The target is a CheW-like domain-containing protein from Bacteria division WOR-3.

Target sequence: MTYFLKFTIGKIKFATSIEEIKEITRPKEILQAKDLPPNFAGFFELRGEKIVLFDLPSFLGINSDESFEVIVSEIQKRPIGFKVNKVLGIVACSEIFPLPEIVRAKGYLKGIIKQNNELLQVISLSKLISGSRLNSLKKFINQS

Starting minibinder: MRREVYRLEDIPLENMQPIPFKKSELRENGRRVVGIYVKLDSETGDIVFKVVFDDGTVDVYVVR

Computed backbone of the complex, before any changes:
Amino acid sequence: MTYFLKFTIGKIKFATSIEEIKEITRPKEILQAKDLPPNFAGFFELRGEKIVLFDLPSFLGINSDESFEVIVSEIQKRPIGFKVNKVLGIVACSEIFPLPEIVRAKGYLKGIIKQNNELLQVISLSKLISGSRLNSLKKFINQS
Amino acid sequence: MRREVYRLEDIPLENMQPIPFKKSELRENGRRVVGIYVKLDSETGDIVFKVVFDDGTVDVYVVR
């Protein structure tokens, strides 16, 4: 039995392992920065710490005008915020169904969960942030 | 997982959830993937994937 955080981006339901989640927050303000790597939308402050925001809807090509929440994950000991539309709660799952081999993304889509007659797309947040992207964030992270 | 090949005009995509992807990343035998869709078949409980290519063909995968 494995536990996942269920969330939405647009009309699509996703799940990610609770082991990837540090916390969930709703920042009041997103501050802009020049020269951020692709798909980063700025940063926000959380308890005096500066956290970069990854625009997951933009990365996935999903448009939404809904309000958003941020899933904070620790990746290589650095907090990174992931923008999503709505966090729906925790689900328990014993089976993750495979994606066809041709359909596999660059390792961030892990499979499908069946839950209450709906499908959740399992996504790994840590697989969205490559080592080269982490290096590109150094000048924004080192300011703390 | 079972795979069958169809033409897009013969295979409806209604009531399917898209699987987001970067189009430039997925190719097979010169065919570019232009859409990926998934649904739960309510009669069987199977997961059905449809992979749509730029030449108008669709690969259908069924996962039990």
């Amino acid at each position: 039995m494995t536990y996942f955080l269920k969330f939405t981006i647009g009309k699509i339901k996703f799940a990610t392992s609770i082991e990837e989640i540090k916390e969930i927050t709703r920042p009041k303000e997103i501050l802009q920065a020049k020269d951020l790597p692709p798909n980063f939308a700025g940063f926000f402050e959380l308890r005096g710490e500066k956290i970069v925001l990854f625009d997951l809807p933009s990365f996935l090509g999903i448009n939404s005008d809904e309000s958003f929440e941020v899933i904070v994950s620790e990746i290589q000991k650095r907090p990174i915020g992931f923008k999503v539309n709505k966090v729906l709660g925790i689900v328990a799952c014993s089976e993750i169904f495979p994606l066809p081999e041709i359909v596999r993304a660059k390792g961030y889509l892990k499979g499908i969960i069946k839950q209450n007659n709906e499908l959740l797309q399992v996504i790994s947040l840590s697989k969205l942030i490559s080592g080269s992207r982490l290096n590109s964030l150094k000048k924004f992270i080192n300011q703390s | 997982m079972r795979r069958e090949v169809y033409r897009l005009e013969d295979i409806p995509l209604e009531n399917m959830q898209p699987i987001p992807f970067k189009k430039s990343e997925l190719r097979e035998n010169g065919r570019r993937v232009v859409g990926i869709y998934v649904k739960l078949d309510s009669e069987t409980g199977d997961i059905v994937f449809k992979v749509v290519f730029d030449d108008g063909t669709v690969d259908v995968y069924v996962v039990r």

All structures and binding outcomes here are computed, not measured, and may be mistaken.

Q: Is the binder with Pro18Glu, Phe21Asn and Gly45Arg worse than the starting design?

A: No, it is predicted to bind better. Arg45 keeps glycine's backbone hydrogen bond to target Lys114, and its long side chain adds bonds to target Asn116 and Asn117. Asn21 bonds to target Lys106, which loses its salt bridge to binder Glu25. The new bonds may help, though no replacement is tested alone. All three carry forward.

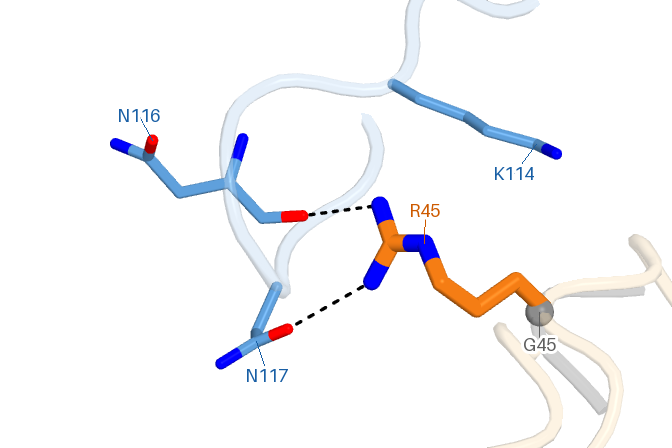
Gly45Arg, old in gray and new in orange, with target Lys114, Asn116 and Asn117 in blue. Only one of the repeated predictions is pictured each time, with dashes for its possible hydrogen bonds; the discussion ignores those that don't recur across predictions.

Q: Would Gln17Tyr, Arg45Asn, Ile47Gly and Val63Asn strengthen the grip of the best design so far?

A: No, the predicted grip weakens greatly. Ile47 nestles among target Phe97, Ile112, Lys114 and Leu119, where glycine probably leaves a cavity. Tyr17 also forfeits hydrogen bonds to target Leu119 and Gln121.

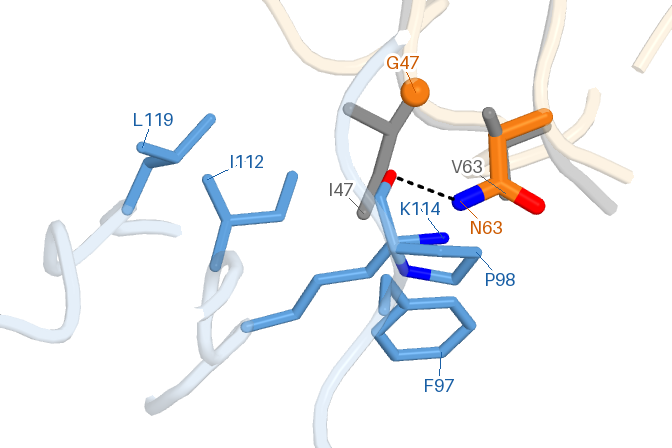
Val63Asn and Ile47Gly with target Phe97, Pro98, Ile112 and Leu119.

Q: Can we order Pro20Leu, Lys23Ser, Leu26Val and Lys39Tyr without worrying about binding?

A: No, predicted binding drops sharply. Leu20 retains proline's hydrophobic partners but loses the backbone bond to target Lys106, and Val26 only grazes target Ile102. Proline's rigidity may hold this loop in shape.

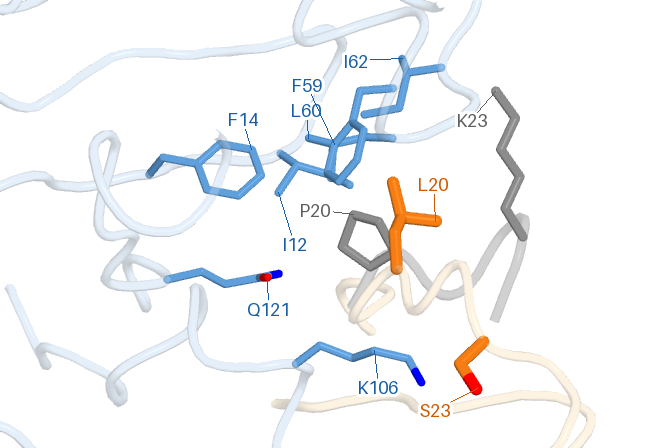
Pro20Leu and Lys23Ser with target Ile12, Leu60, Ile62 and Lys106.

Q: Should we consider Asn21His, Leu26Phe, Leu40Glu and Ile47Phe a downgrade?

A: Yes, a large predicted downgrade. Glu40 forms a salt bridge with target Lys114 but leaves target Asn117 and Leu119, while His21 loses the bond to target Lys106. An added charge pair seems a poor trade for hydrophobic cover.

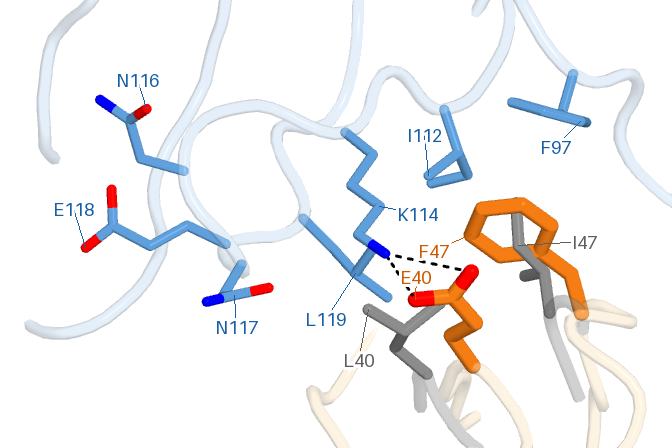
Ile47Phe and Leu40Glu with target Phe97, Ile112, Lys114 and Leu119.

Q: Is the candidate with Gln17Tyr, Phe53Met and Arg64Asp worse at binding?

A: Yes, it is predicted to be worse. Tyr17 again lacks glutamine's hydrogen bonds, and Met53 leaves target Ile102, where the phenylalanine ring rested. Either loss could contribute.

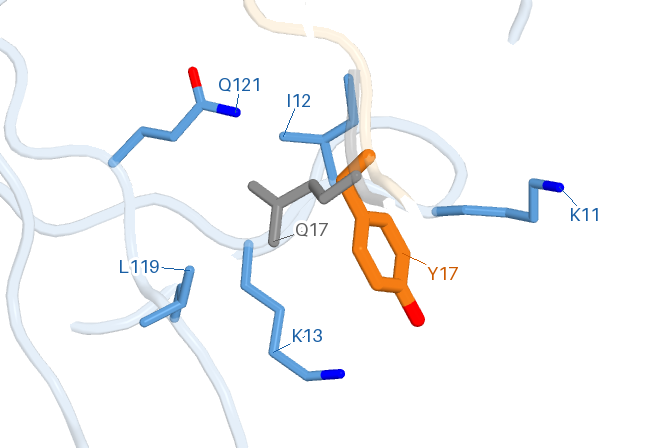
Gln17Tyr with target Lys11, Ile12, Leu119 and Gln121.

Q: Would Gln17Val, Ile19Gln and Phe53Tyr tighten the hold?

A: No, the modelled hold loosens. Gln19 gains a hydrogen bond to target Gln121, but binder positions 17 and 18 lose theirs. Tyr53 also only skims target Ile102.

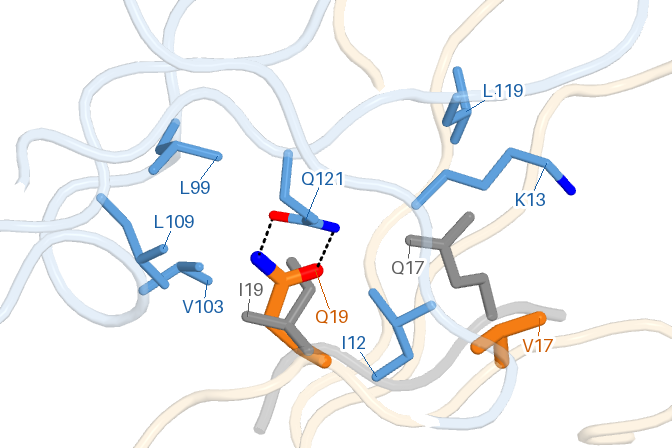
Ile19Gln and Gln17Val with target Ile12, Val103, Leu119 and Gln121.

Q: Can we make Lys22His, Arg45Gln and Arg64Asn without losing binding?

A: Yes, binding is expected to hold steady, though these replacements are not kept. His22 adds contact with target Leu60. Gln45 retains the backbone bond to target Lys114 but none to target Asn116 or Asn117, suggesting that arginine's extra bonds are dispensable here.

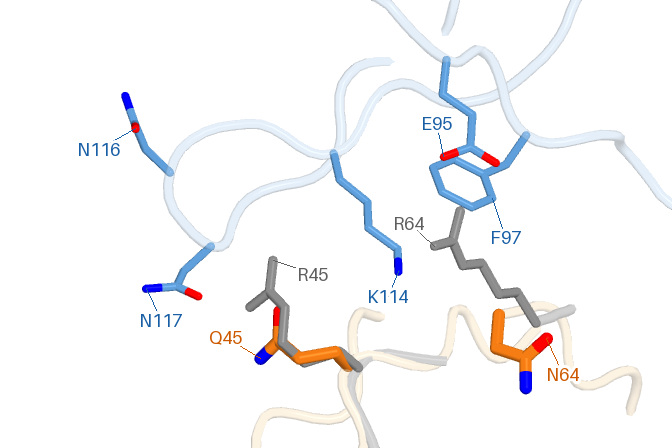
Arg45Gln and Arg64Asn with target Phe97, Lys114, Asn116 and Asn117.

Q: Do Lys22Val, Lys23Arg, Arg27Ile and Lys39Phe amount to a downgrade?

A: Yes, a predicted downgrade. These positions touch the target little, although Val22 gives up target Gly61. The cost may be indirect: binder Pro20 loses its bond to target Lys106, and binder Phe53 leaves target Ile102.

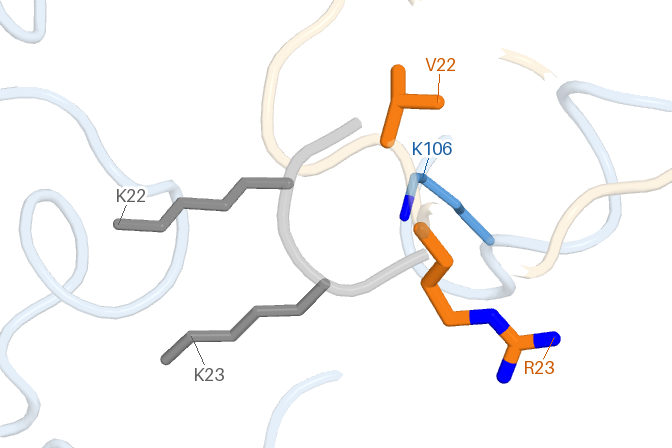
Lys23Arg and Lys22Val near target Lys106, with the old binder laid onto the new pose.

Q: Is binding worse with Pro20Asn, Lys39Phe, Phe49Met and Phe53Lys?

A: Yes, it is predicted to be far worse. The candidate finds no reliable placement, so its contacts cannot be read. Pro20, Phe49 and Phe53 all lay against hydrophobic target residues, which plausibly suit asparagine and lysine poorly.

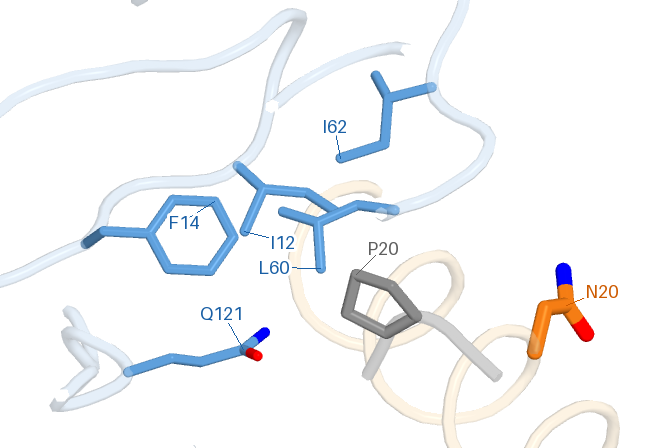
Pro20Asn laid onto the earlier design's pose, with target Ile12, Leu60 and Ile62.

Q: Would Met1Pro, Gln17Leu, Ile47Glu and Phe49Tyr strengthen the grip?

A: No, the computed grip is much weaker, and the binder shifts. Glu47 pairs with target Lys114 but abandons target Phe97 and Leu119. Pro1 loses the target's Pro98 to Pro100 stretch, Leu17 loses glutamine's bonds, and Tyr49 leaves target Leu99 and Ile112. Again, a salt bridge apparently cannot repay such losses.

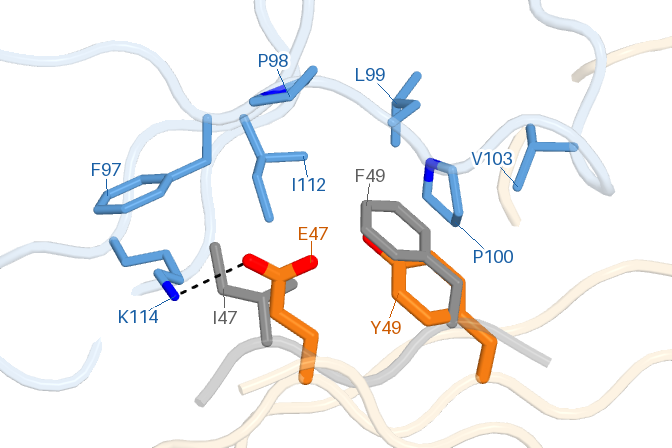
Ile47Glu and Phe49Tyr with target Phe97, Pro100, Ile112 and Lys114.

Q: Can we order Gln17Glu, Glu43Lys and Arg64His without sacrificing binding?

A: Yes, predicted binding stays about level, and the best design so far stands. Glu17, shaped like glutamine, stays against target Ile12 and trades its former bonds for one to the target's Lys13 backbone, which may compensate. The other positions hardly engage.

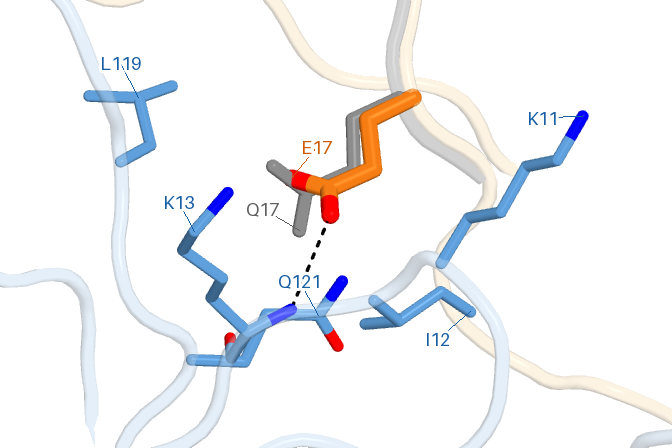
Gln17Glu with target Ile12, Lys13, Leu119 and Gln121.

Q: Are Met1Tyr, Asn21Asp and Leu26Trp a step down?

A: Yes, a predicted step down. Flexible Met1 lies along target Pro98, Leu99 and Pro100, whereas Tyr1 meets only the last. Binder positions 20 and 21 lose their bonds to target Lys106, and Trp26 reaching target Arg104 does not appear to make up for it.

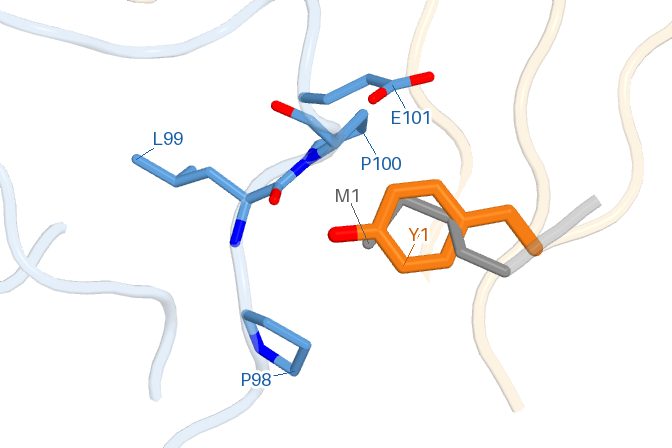
Met1Tyr with target Pro98, Leu99 and Pro100.

Q: Does the candidate with Glu28Asp, Arg45Glu, Phe49Lys and Val63Ser bind worse?

A: Yes, far worse in the prediction. Lys49 bonds to the target's Pro98 backbone but gives up target Leu99 and Ile112, and Ser63 leaves target Phe97 and Pro98. Polar side chains probably cover this greasy surface badly.

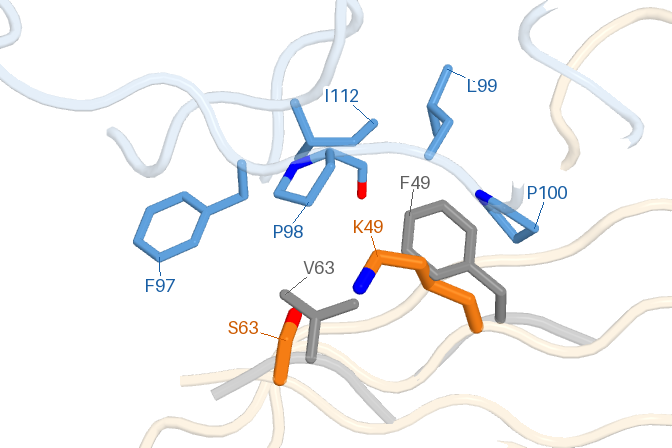
Phe49Lys and Val63Ser with target Phe97, Pro98, Leu99 and Ile112.

Q: Would Gln17His, Lys39Glu and Leu40Pro firm up binding?

A: No, predicted binding weakens. His17 lacks glutamine's hydrogen bonds, and Pro40 loses target Asn117. Proline may also distort the strand, since binder Arg45 and Ile47 shed contacts too.

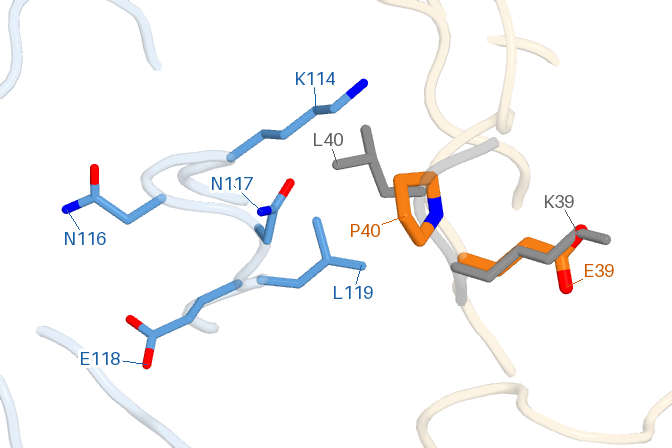
Leu40Pro and Lys39Glu with target Lys114, Asn117 and Leu119.

Q: Can we make Val5Thr, Ile19Val, Arg27Ala and Val38Leu without worrying about binding?

A: Yes, binding is predicted to improve. Val38 touched only target Leu119, while the longer Leu38 also reaches target Ile112 and Gln121. Val19 keeps target Gln121 but releases target Val103, and positions 5 and 27 hardly engage. Better filling at 38 is a plausible cause, though not isolated. All four carry forward.

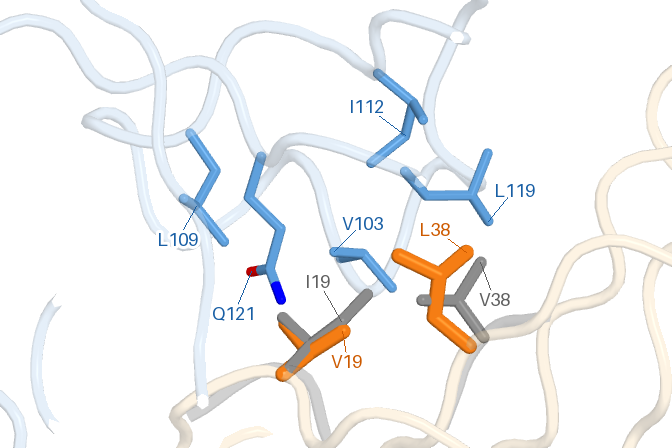
Ile19Val and Val38Leu with target Val103, Ile112, Leu119 and Gln121.

Q: Should Leu26His, Glu28Ser and Val51Trp count as a downgrade from this new best design so far?

A: Yes, a large predicted downgrade. Trp51 adds target Pro100 and His26 moves from target Lys106 to Ile102, but binder Met1 loses target Pro98 and Pro100. The bulky ring may crowd that surface.

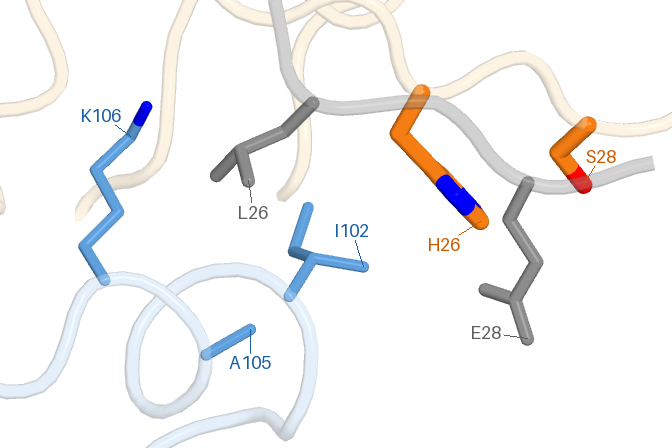
Leu26His and Glu28Ser with target Ile102, Ala105 and Lys106.

Q: Is binding poorer with Glu18Met, Val51Gln and Arg64Met?

A: Yes, it is computed to be far poorer. Met18 keeps its backbone bond and gains target Ile12, but Gln51 leaves target Ile102, and binder Met1 again loses both target prolines. Position 51 may need to be both compact and nonpolar.

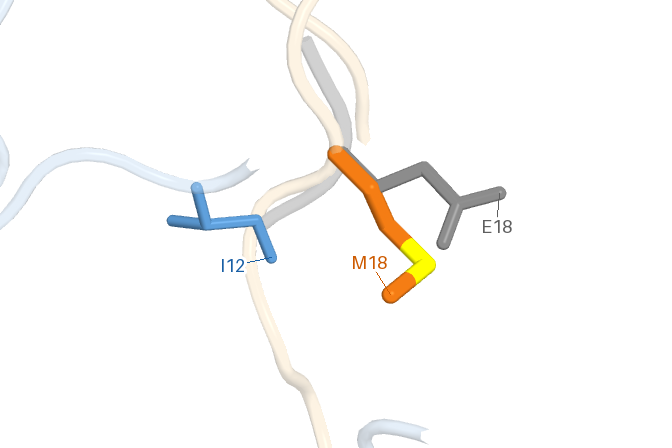
Glu18Met with target Ile12.

Q: Would Gln17Phe, Val33Glu, Leu38Gln and Ile47Asn improve the grip?

A: No, the predicted grip falls steeply. With no trustworthy pose, only the old contacts guide us. Val33 met target Ile102, while Leu38 and Ile47 shared target Ile112 and Leu119. Making all three polar likely undermines the hydrophobic core of the interface.

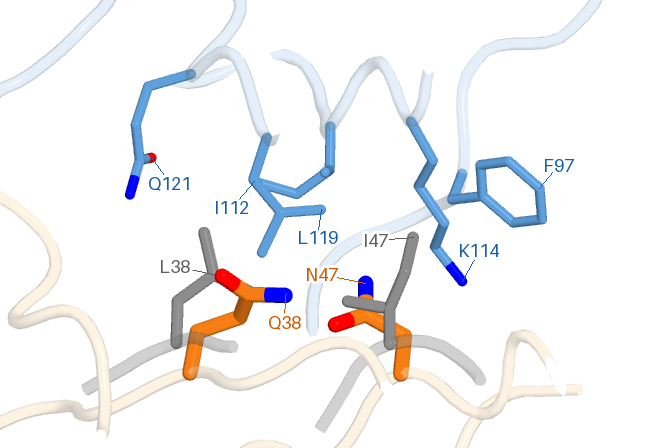
Ile47Asn and Leu38Gln with target Phe97, Ile112, Leu119 and Gln121.

Q: Can we order Met1Tyr, Glu18Gln, Lys22Glu and Tyr61Val without losing binding?

A: No, binding is expected to drop. Glu22 gains a salt bridge with target Lys106 and a hydrogen bond to target Tyr108. However, Tyr1 again meets only target Pro100, binder Leu38 leaves target Ile112, and binder Val63 leaves target Phe97. These losses seem to outweigh the polar gains.

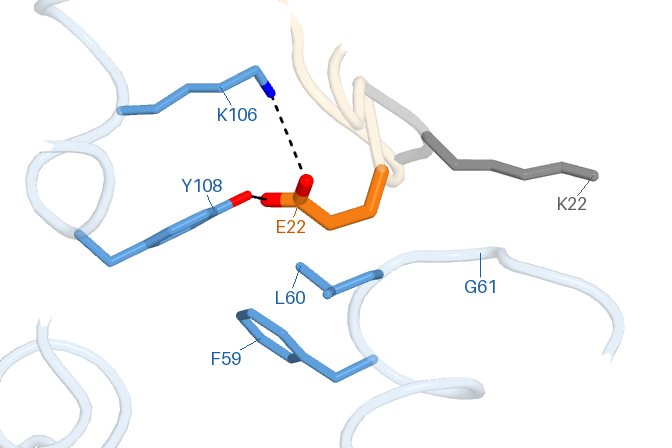
Lys22Glu with target Phe59, Leu60, Lys106 and Tyr108.

The best design overall carries Val5Thr, Pro18Glu, Ile19Val, Phe21Asn, Arg27Ala, Val38Leu and Gly45Arg. It is predicted to bind better than the start, with a confidently modelled interface.

Final sequence: MRRETYRLEDIPLENMQEVPNKKSELAENGRRVVGIYLKLDSETRDIVFKVVFDDGTVDVYVVR

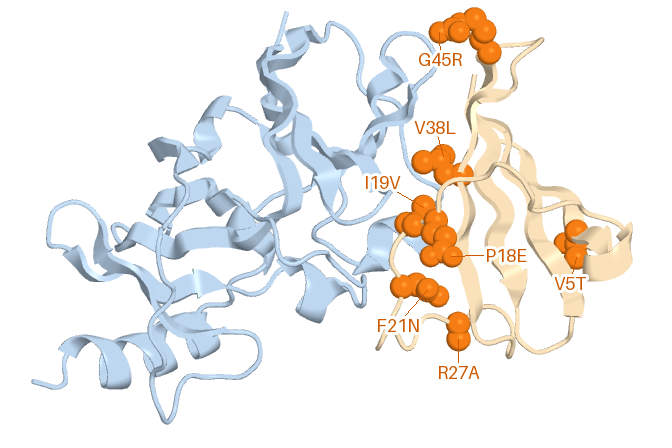
The final complex, target pale blue and binder pale orange, with side chains that differ from the start as orange spheres.

What, then, does this target want? Replacements always come in groups, so each lesson is an inference. The predictions favor hydrophobic binder strands, with Leu38, Leu40 and Ile47 over the target surface around Ile112 and Leu119. They favor binder Met1, Phe49 and Val63 along target Phe97 to Pro100, and binder Val33, Val51 and Phe53 against target Ile102.

In the binder's loops, they favor proline at 20, glutamine or glutamate at 17, and backbone hydrogen bonds from positions 18, 20 and 45 to target Gln121, Lys106 and Lys114, respectively. They disfavor cavities or polar side chains on the hydrophobic face, proline at 40, tryptophan at 51, tyrosine at 1, and salt bridges gained while hydrophobic contact is lost.